# Designing a minibinder against a GrpB domain

An arginine, followed in its loop by a proline and a leucine, marks this site on an actinomycete GrpB domain, a predicted nucleotidyltransferase of the UPF0157 family. Beside the loop runs a helical stretch that mixes nonpolar and charged side chains.

Target sequence: MEDVAPVVEVVAYDPAWPERFTAARRLLVGALPTAVSIEHIGSTSVPGLAAKPIIDIQVVVPEVEAVLADLRPLEQLGYVYRPLVFPDDDQHLFFPRDTAGKRTEHLHVFGVTSPVPAENRLFRAYLAADAGAARRYEAAKRLAAERHPDSRARYGAAKEDAMRQLAAEARLWGSSTG

Starting binder, 67 residues: DDDDDDDDEERFRELMRELRAFYRLLKKKGLDDPDSLRDHLSSFVRNFFNFDDLSPERRAAIEAVLQ

Structure prediction before any mutation:
Amino acid sequence: MEDVAPVVEVVAYDPAWPERFTAARRLLVGALPTAVSIEHIGSTSVPGLAAKPIIDIQVVVPEVEAVLADLRPLEQLGYVYRPLVFPDDDQHLFFPRDTAGKRTEHLHVFGVTSPVPAENRLFRAYLAADAGAARRYEAAKRLAAERHPDSRARYGAAKEDAMRQLAAEARLWGSSTG
Amino acid sequence: DDDDDDDDEERFRELMRELRAFYRLLKKKGLDDPDSLRDHLSSFVRNFFNFDDLSPERRAAIEAVLQ
């Protein structure tokens, strides 16, 4: 009999995560044929970094309006639009996907004018380049999961300060090369 | 007492908040042609509820957004 898992669980890096992204990317190329980029972002895209086993996918499109005009290609793949997750950014659409009742993917669609995709790339690159930063982020995530195993919202809030500090570090790190 | 399911009422309230947010976004983006808008919002509702199971009151609430 299966044990019931907590709502929030941070697990060791799984080398199958990039393969799950690659499989999703192939389907998304078909569903969003005008996409400028489709990238693996977030903690599961940093080799060796423990994370919730939810694949974060970043798509950049010429205009979010074209995606909003017809959600069916994404719905047919199981991506369901949730307008209230990022309500203050009309250049950022969010589509979770569940498999067998469990959250497996977070799809983020951005318009080309959004600065957020570049920030997400920088964050990923920083954590990949700086093992100390990656260890600090992992520790913050594990502490948040330990304190809030039953609430995704409280988990998110508990790690938010660490995320903001690391994002600021990433921006300084990135600007030092230019 | 199947009729006392607070989860179902909360699910419907969440749908209505999301439906209004989607409507506002479609209007903001100029995707508010009346026939297209009705199609978009109706399709969105179908992801969450079977229309045949909606009470007349809930159906009217959804139609009020669709206008």

Each candidate mutates the best design so far and is compared with it. All structures and outcomes come from predicted models of the complex, and none is measured.

## Helix 1 of the binder

The first candidate carries Leu26→Gly, at a binder leucine that only grazes target Leu68. The calculation strongly disfavors it. No reliable binding pose emerges. So marginal a contact hardly explains this, but glycine may weaken the helix and remove packing within the binder.

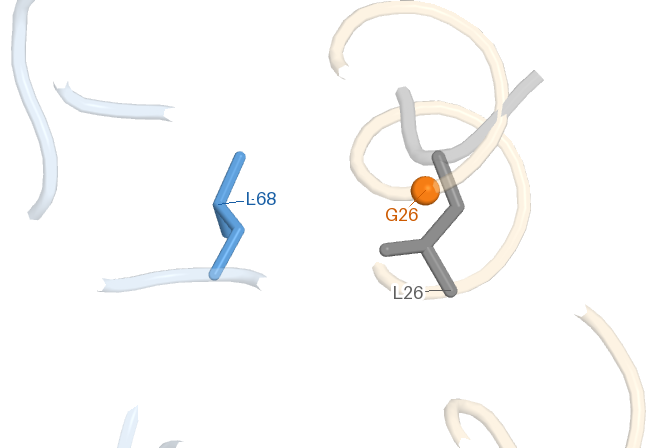
Leu26→Gly overlaid on the earlier pose near Leu68, with the old side chain gray, the new one orange and the target blue. Each close-up shows one of several predicted models, with close polar atoms joined by dashes; the discussion ignores those that don't recur across predictions.

Lys29→Phe replaces a binder lysine that rests against target Glu65 and Asp90 and forms salt bridges with them. This mutation is favored and is carried forward. The ring still touches those acids and also reaches target Val64 and Leu68. Covering nonpolar surface probably pays more than exposed charge pairs, which must compete with water.

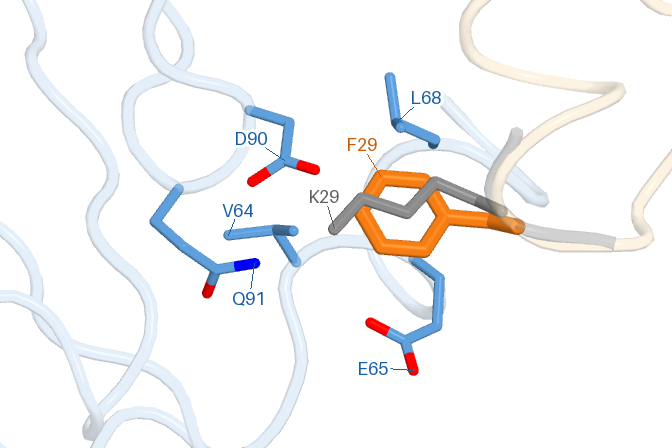
Lys29→Phe with target Val64, Glu65, Leu68, Asp90 and Gln91.

Phe22→Trp enlarges a binder ring lying against target Leu68, Leu71 and Tyr81. It is strongly disfavored. Tryptophan keeps Tyr81 and meets Pro83 but leaves the leucines, while binder Phe44 loses Tyr81. The indole seems too large for the space.

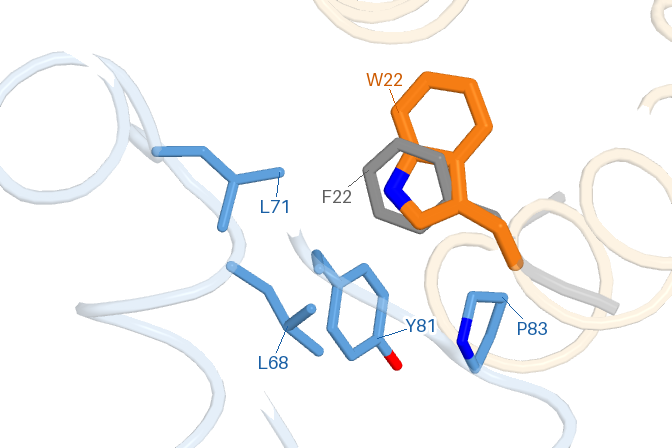
Phe22→Trp with target Leu68, Leu71, Tyr81 and Pro83.

Next comes Glu10→Ile/Glu18→Leu/Lys28→Arg. Binder Glu10 has no lasting contact, Glu18 lies along target Arg82, Pro83 and Leu84 and pairs with the arginine, and Lys28 pairs with target Asp90. The calculation weighs heavily against the set. The binder finds no dependable pose, plausibly because Leu18 offers Arg82 no opposite charge, though no mutation is tested alone.

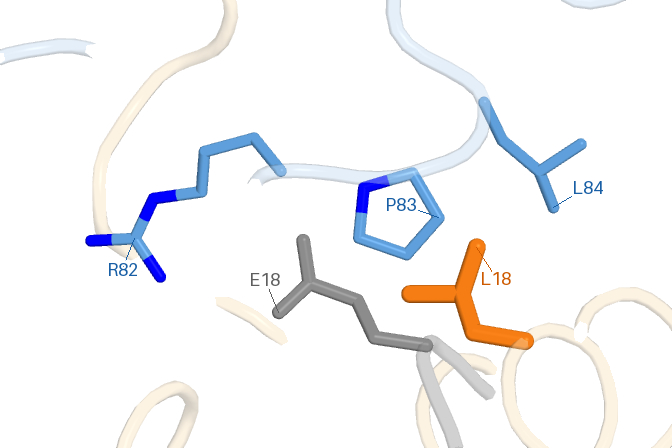
Glu18→Leu with target Arg82, Pro83 and Leu84.

## The two helices around target Ala69 to Tyr81

His40→Tyr alters a residue in binder helix 2 that sits against target Ala69. The candidate is strongly disfavored by the calculation. Tyrosine touches the same alanine, so the contacts give no explanation, although the longer ring may be hard to accommodate.

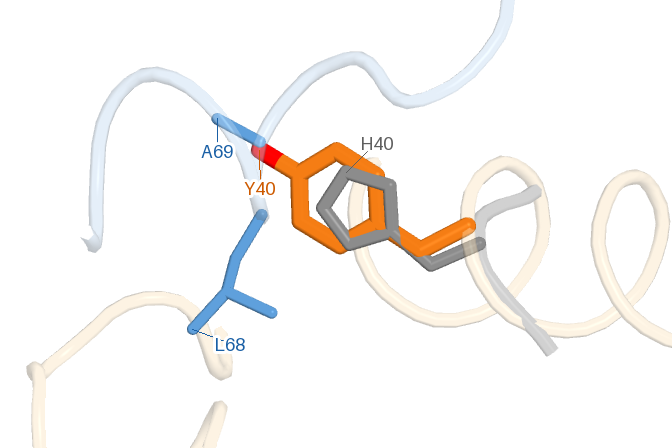
His40→Tyr with target Leu68 and Ala69.

In Asp6→Glu/Ser43→Arg, binder Asp6 has no regular partner and Ser43 just brushes target Glu75. The calculation favors the pair, and both join the best design so far. Arg43 forms a salt bridge with Glu75 and lies against target Arg72 despite their like charges, while binder Phe22 slips off Leu68. Since Glu6 makes no steady contact, the arginine's reach is the likelier cause, though it is not isolated.

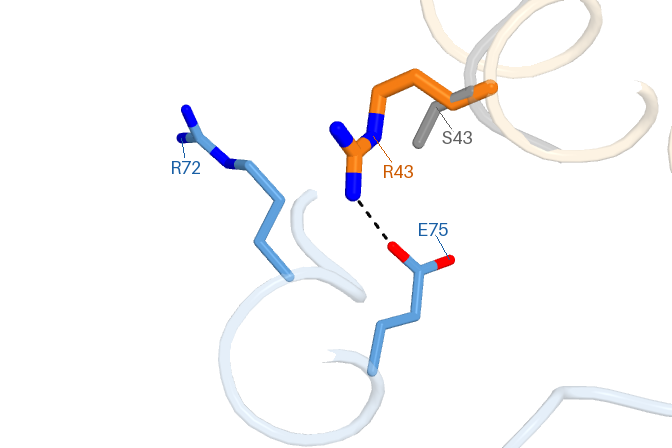
Ser43→Arg with target Arg72 and Glu75.

Phe22→Val shrinks the binder ring that now touches target Leu71 and Tyr81. The result is disfavored. Valine contacts Tyr81 and Pro83 but misses Leu71, and a new hydrogen bond from binder His40 to the backbone of target Leu68 does not compensate. Larger and smaller replacements alike lose Leu71, suggesting that phenylalanine has the shape to reach it.

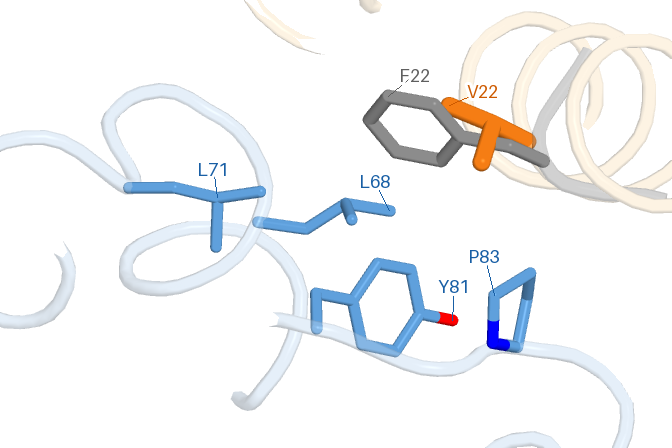
Phe22→Val with target Leu68, Leu71, Tyr81 and Pro83.

## The binder's periphery, loop and helix 2

Asp7→Glu/Lys27→Ile/Ser36→Lys changes binder positions with no persistent target contact. This combination is favored by the calculation, and all three mutations are kept. The new side chains also stay off the target, but binder Phe22 regains Leu68. The benefit may be indirect, perhaps through steadier helices, and cannot be assigned to one mutation.

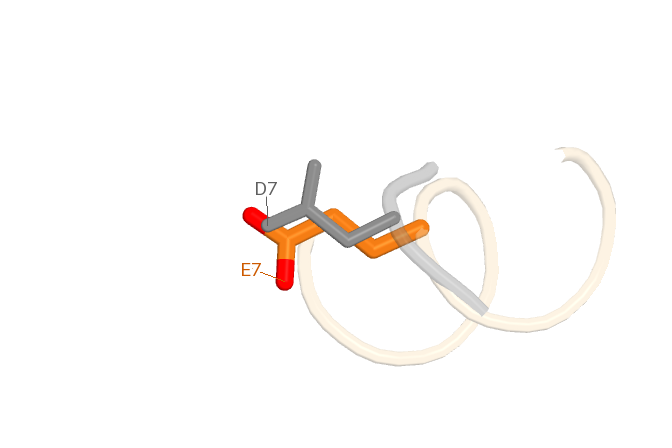
Asp7→Glu, with no target residue near enough to draw.

Leu15→Val/His40→Ser shortens binder Leu15, which has no steady target contact, and His40, which leans on target Ala69. The calculation strongly disfavors this candidate. No trustworthy pose is predicted. Valine suits helices less well than leucine and could disturb the fold, but this candidate cannot separate the two mutations.

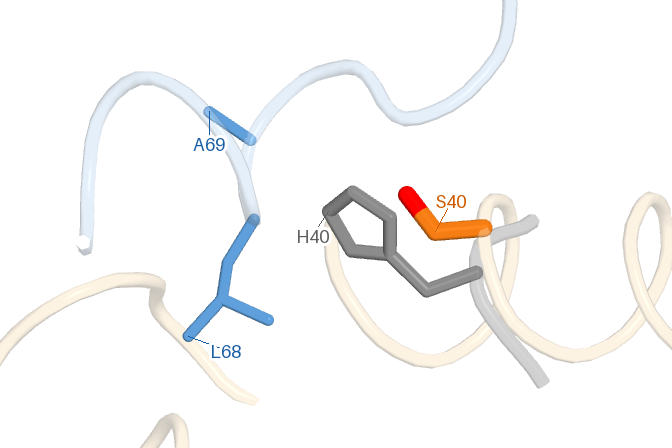
His40→Ser overlaid on the earlier pose, with target Leu68 and Ala69.

With Arg17→Gly/Asn47→Met, the binder gives up an arginine that skims target Leu84 and an asparagine that hydrogen-bonds to Glu75 and touches Val80. The pair is heavily disfavored. Gly17 still skims Leu84, Met47 rests on Glu75 without the hydrogen bond or the Val80 contact, and binder Phe44 loses Tyr81. Either the missing polar partner or a glycine-loosened helix could be responsible.

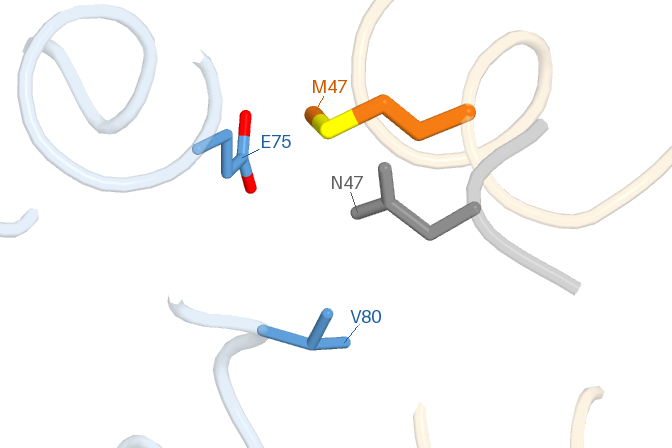
Asn47→Met with target Glu75 and Val80.

Leu31→Arg changes the binder loop residue that covers target Leu68 and Ala69. The calculation comes down strongly against it. The model cannot place the binder with confidence, probably because a charged group is costly to bury on this nonpolar patch.

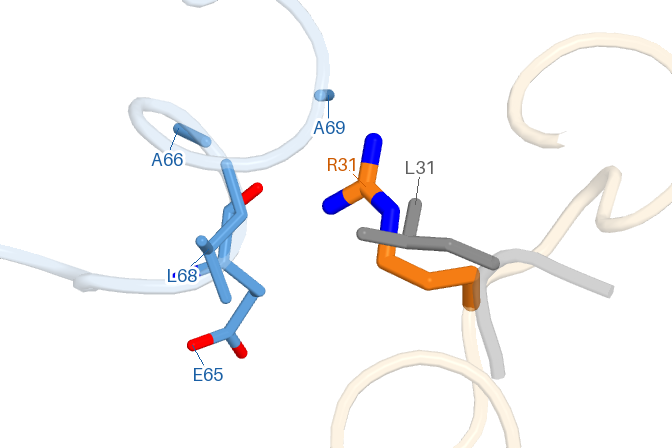
Leu31→Arg overlaid on the earlier pose, with target Glu65, Ala66, Leu68 and Ala69.

Asp2→Gly falls near the binder's N terminus, where the aspartate has no consistent partner. The calculation is essentially indifferent, and the mutation is not kept. Glycine makes no lasting contact either, as expected this far from the site.

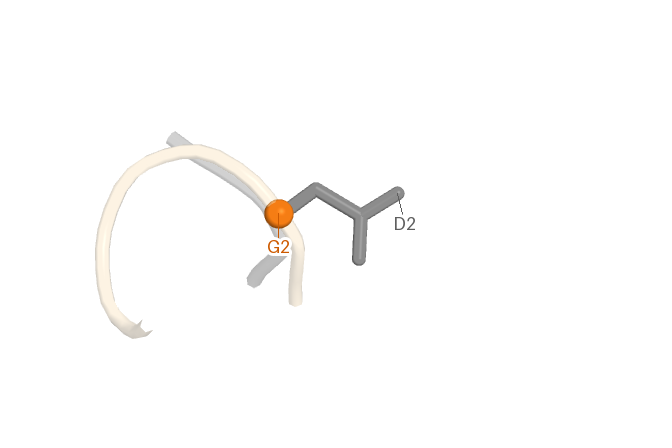
Asp2→Gly, with no target residue close enough to show.

## Contacts along the target's loops and helical edge

Arg43→Asp/Phe44→Tyr/Phe48→Gln reworks binder helix 2. Arg43 touches target Arg72 and pairs with Glu75, Phe44 lies on Tyr81 and Pro83, and Phe48 lies on Val80 and Arg82. Together the mutations are strongly disfavored. No convincing pose remains. Aspartate may repel Glu75, and the other changes add polarity to a packed surface, but their shares are unknown.

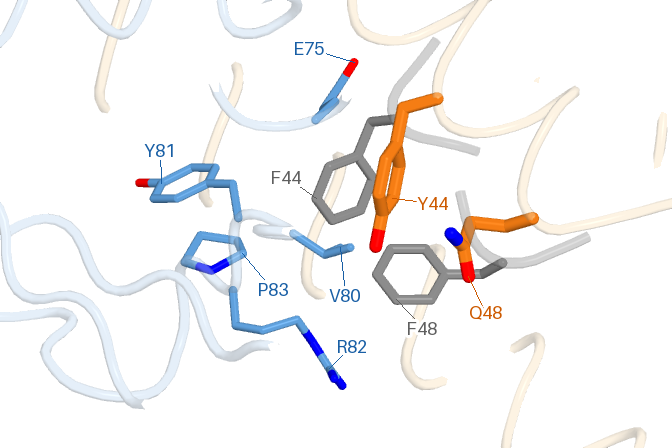
Phe44→Tyr and Phe48→Gln overlaid on the earlier pose, with target Glu75, Val80, Tyr81, Arg82 and Pro83.

Leu25→Val/Phe48→Leu trims binder Leu25, which spans target Leu68 and Asp90, and Phe48, which spans Val80 and Arg82. The calculation disfavors this by a wide margin. Val25 keeps only Leu68, and Leu48 only Val80. Although binder Lys28 settles against Asp90, Glu18 loses Pro83, Phe22 loses Leu68 and Phe44 loses Tyr81. The smaller side chains appear to loosen packing across the interface.

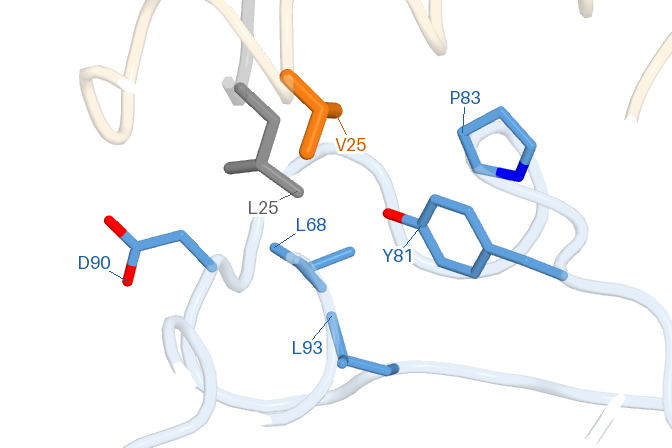
Leu25→Val with target Leu68, Tyr81, Pro83, Asp90 and Leu93.

His40→Ser/Arg46→Gly replaces the binder histidine on target Ala69 and an arginine with no stable target contact. It is neither favored nor disfavored, so the best design so far stands. Ser40 only grazes Ala69 and binder Leu26 gains Leu68, while Arg43 loses its salt bridge to Glu75 and Asn47 leaves Val80. Serine is tolerable here, which points to Leu15→Val as the likelier problem in the earlier pairing.

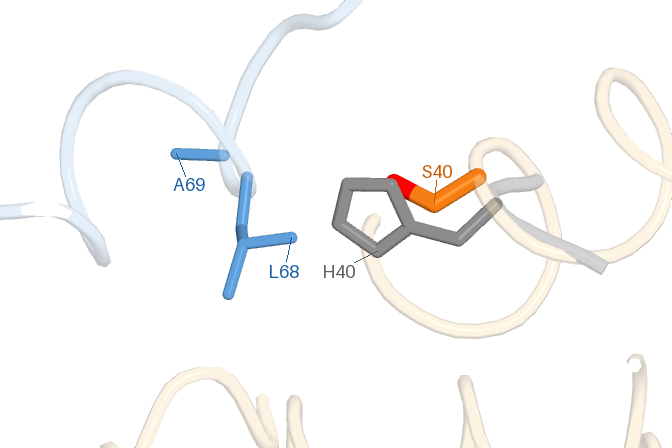
His40→Ser with target Leu68 and Ala69.

Glu18→Arg/Arg43→Lys/Phe48→Tyr changes binder Glu18, paired with target Arg82 and lying along Pro83 and Leu84, together with Arg43, on Arg72 and Glu75, and Phe48, on Val80 and Arg82. The set is strongly disfavored by the calculation. The pose shifts, leaving Arg18 barely in reach of Leu84 and Tyr48 barely in reach of Arg82 and Pro83, while Lys43 still pairs with Glu75. Binder Ala21 leaves the loop, Phe22 trades Leu68 for Pro83, and His40 gains Leu68. Repulsion between Arg18 and target Arg82 is a plausible but unisolated cause.

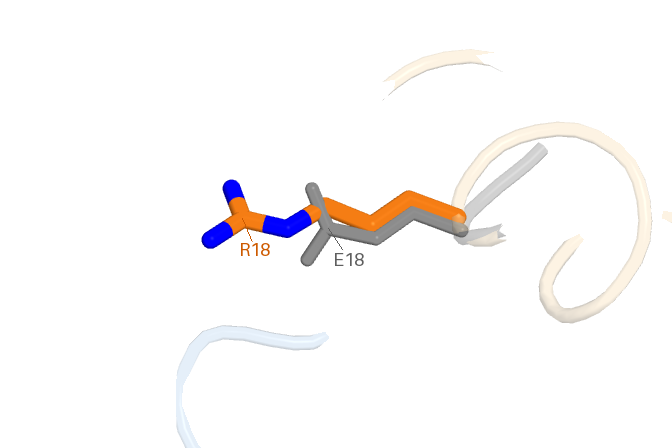
Glu18→Arg with the old binder laid onto the new pose and no target residue near enough to draw.

## The whole interface

The best design overall carries Asp6→Glu/Asp7→Glu/Lys27→Ile/Lys29→Phe/Ser36→Lys/Ser43→Arg. The calculation strongly favors it over the start and models its interface with confidence.

Final binder: DDDDDEEDEERFRELMRELRAFYRLLIKFGLDDPDKLRDHLSRFVRNFFNFDDLSPERRAAIEAVLQ

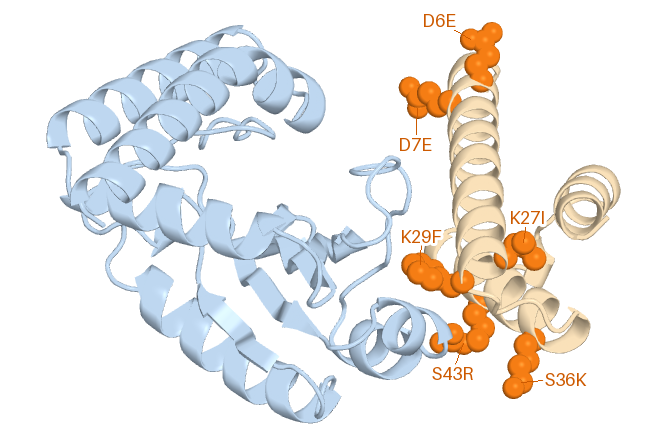
The final complex, with the target pale blue, the binder pale orange and side chains that differ from the start as orange spheres.

The predictions favor nonpolar cover for the target surface around Leu68, supplied by binder Phe22, Leu25, Phe29 and Leu31. Position 22 does best as phenylalanine, reaching target Leu71 and Tyr81, and position 29 prefers that ring to lysine. Along the target loop from Val80 to Leu84, the favored design keeps binder Ala21, Phe44 and Phe48.

Around this packing, it places binder Glu18 by target Arg82, Lys28 by Asp90, and Arg43 and Asn47 by Glu75. The evidence for these polar partners, as for Leu25, Phe44 and Phe48, comes from combined mutations, and Arg43's salt bridge can be lost with little change. Position 40 accepts histidine and apparently serine.

The predictions argue against tyrosine at binder position 40, tryptophan or valine at 22, arginine at 31 and, less certainly, removing the acid at 18. They also favor leaving Leu26 and probably Leu15 intact, since these may support the binder's fold while making little or no contact with the target.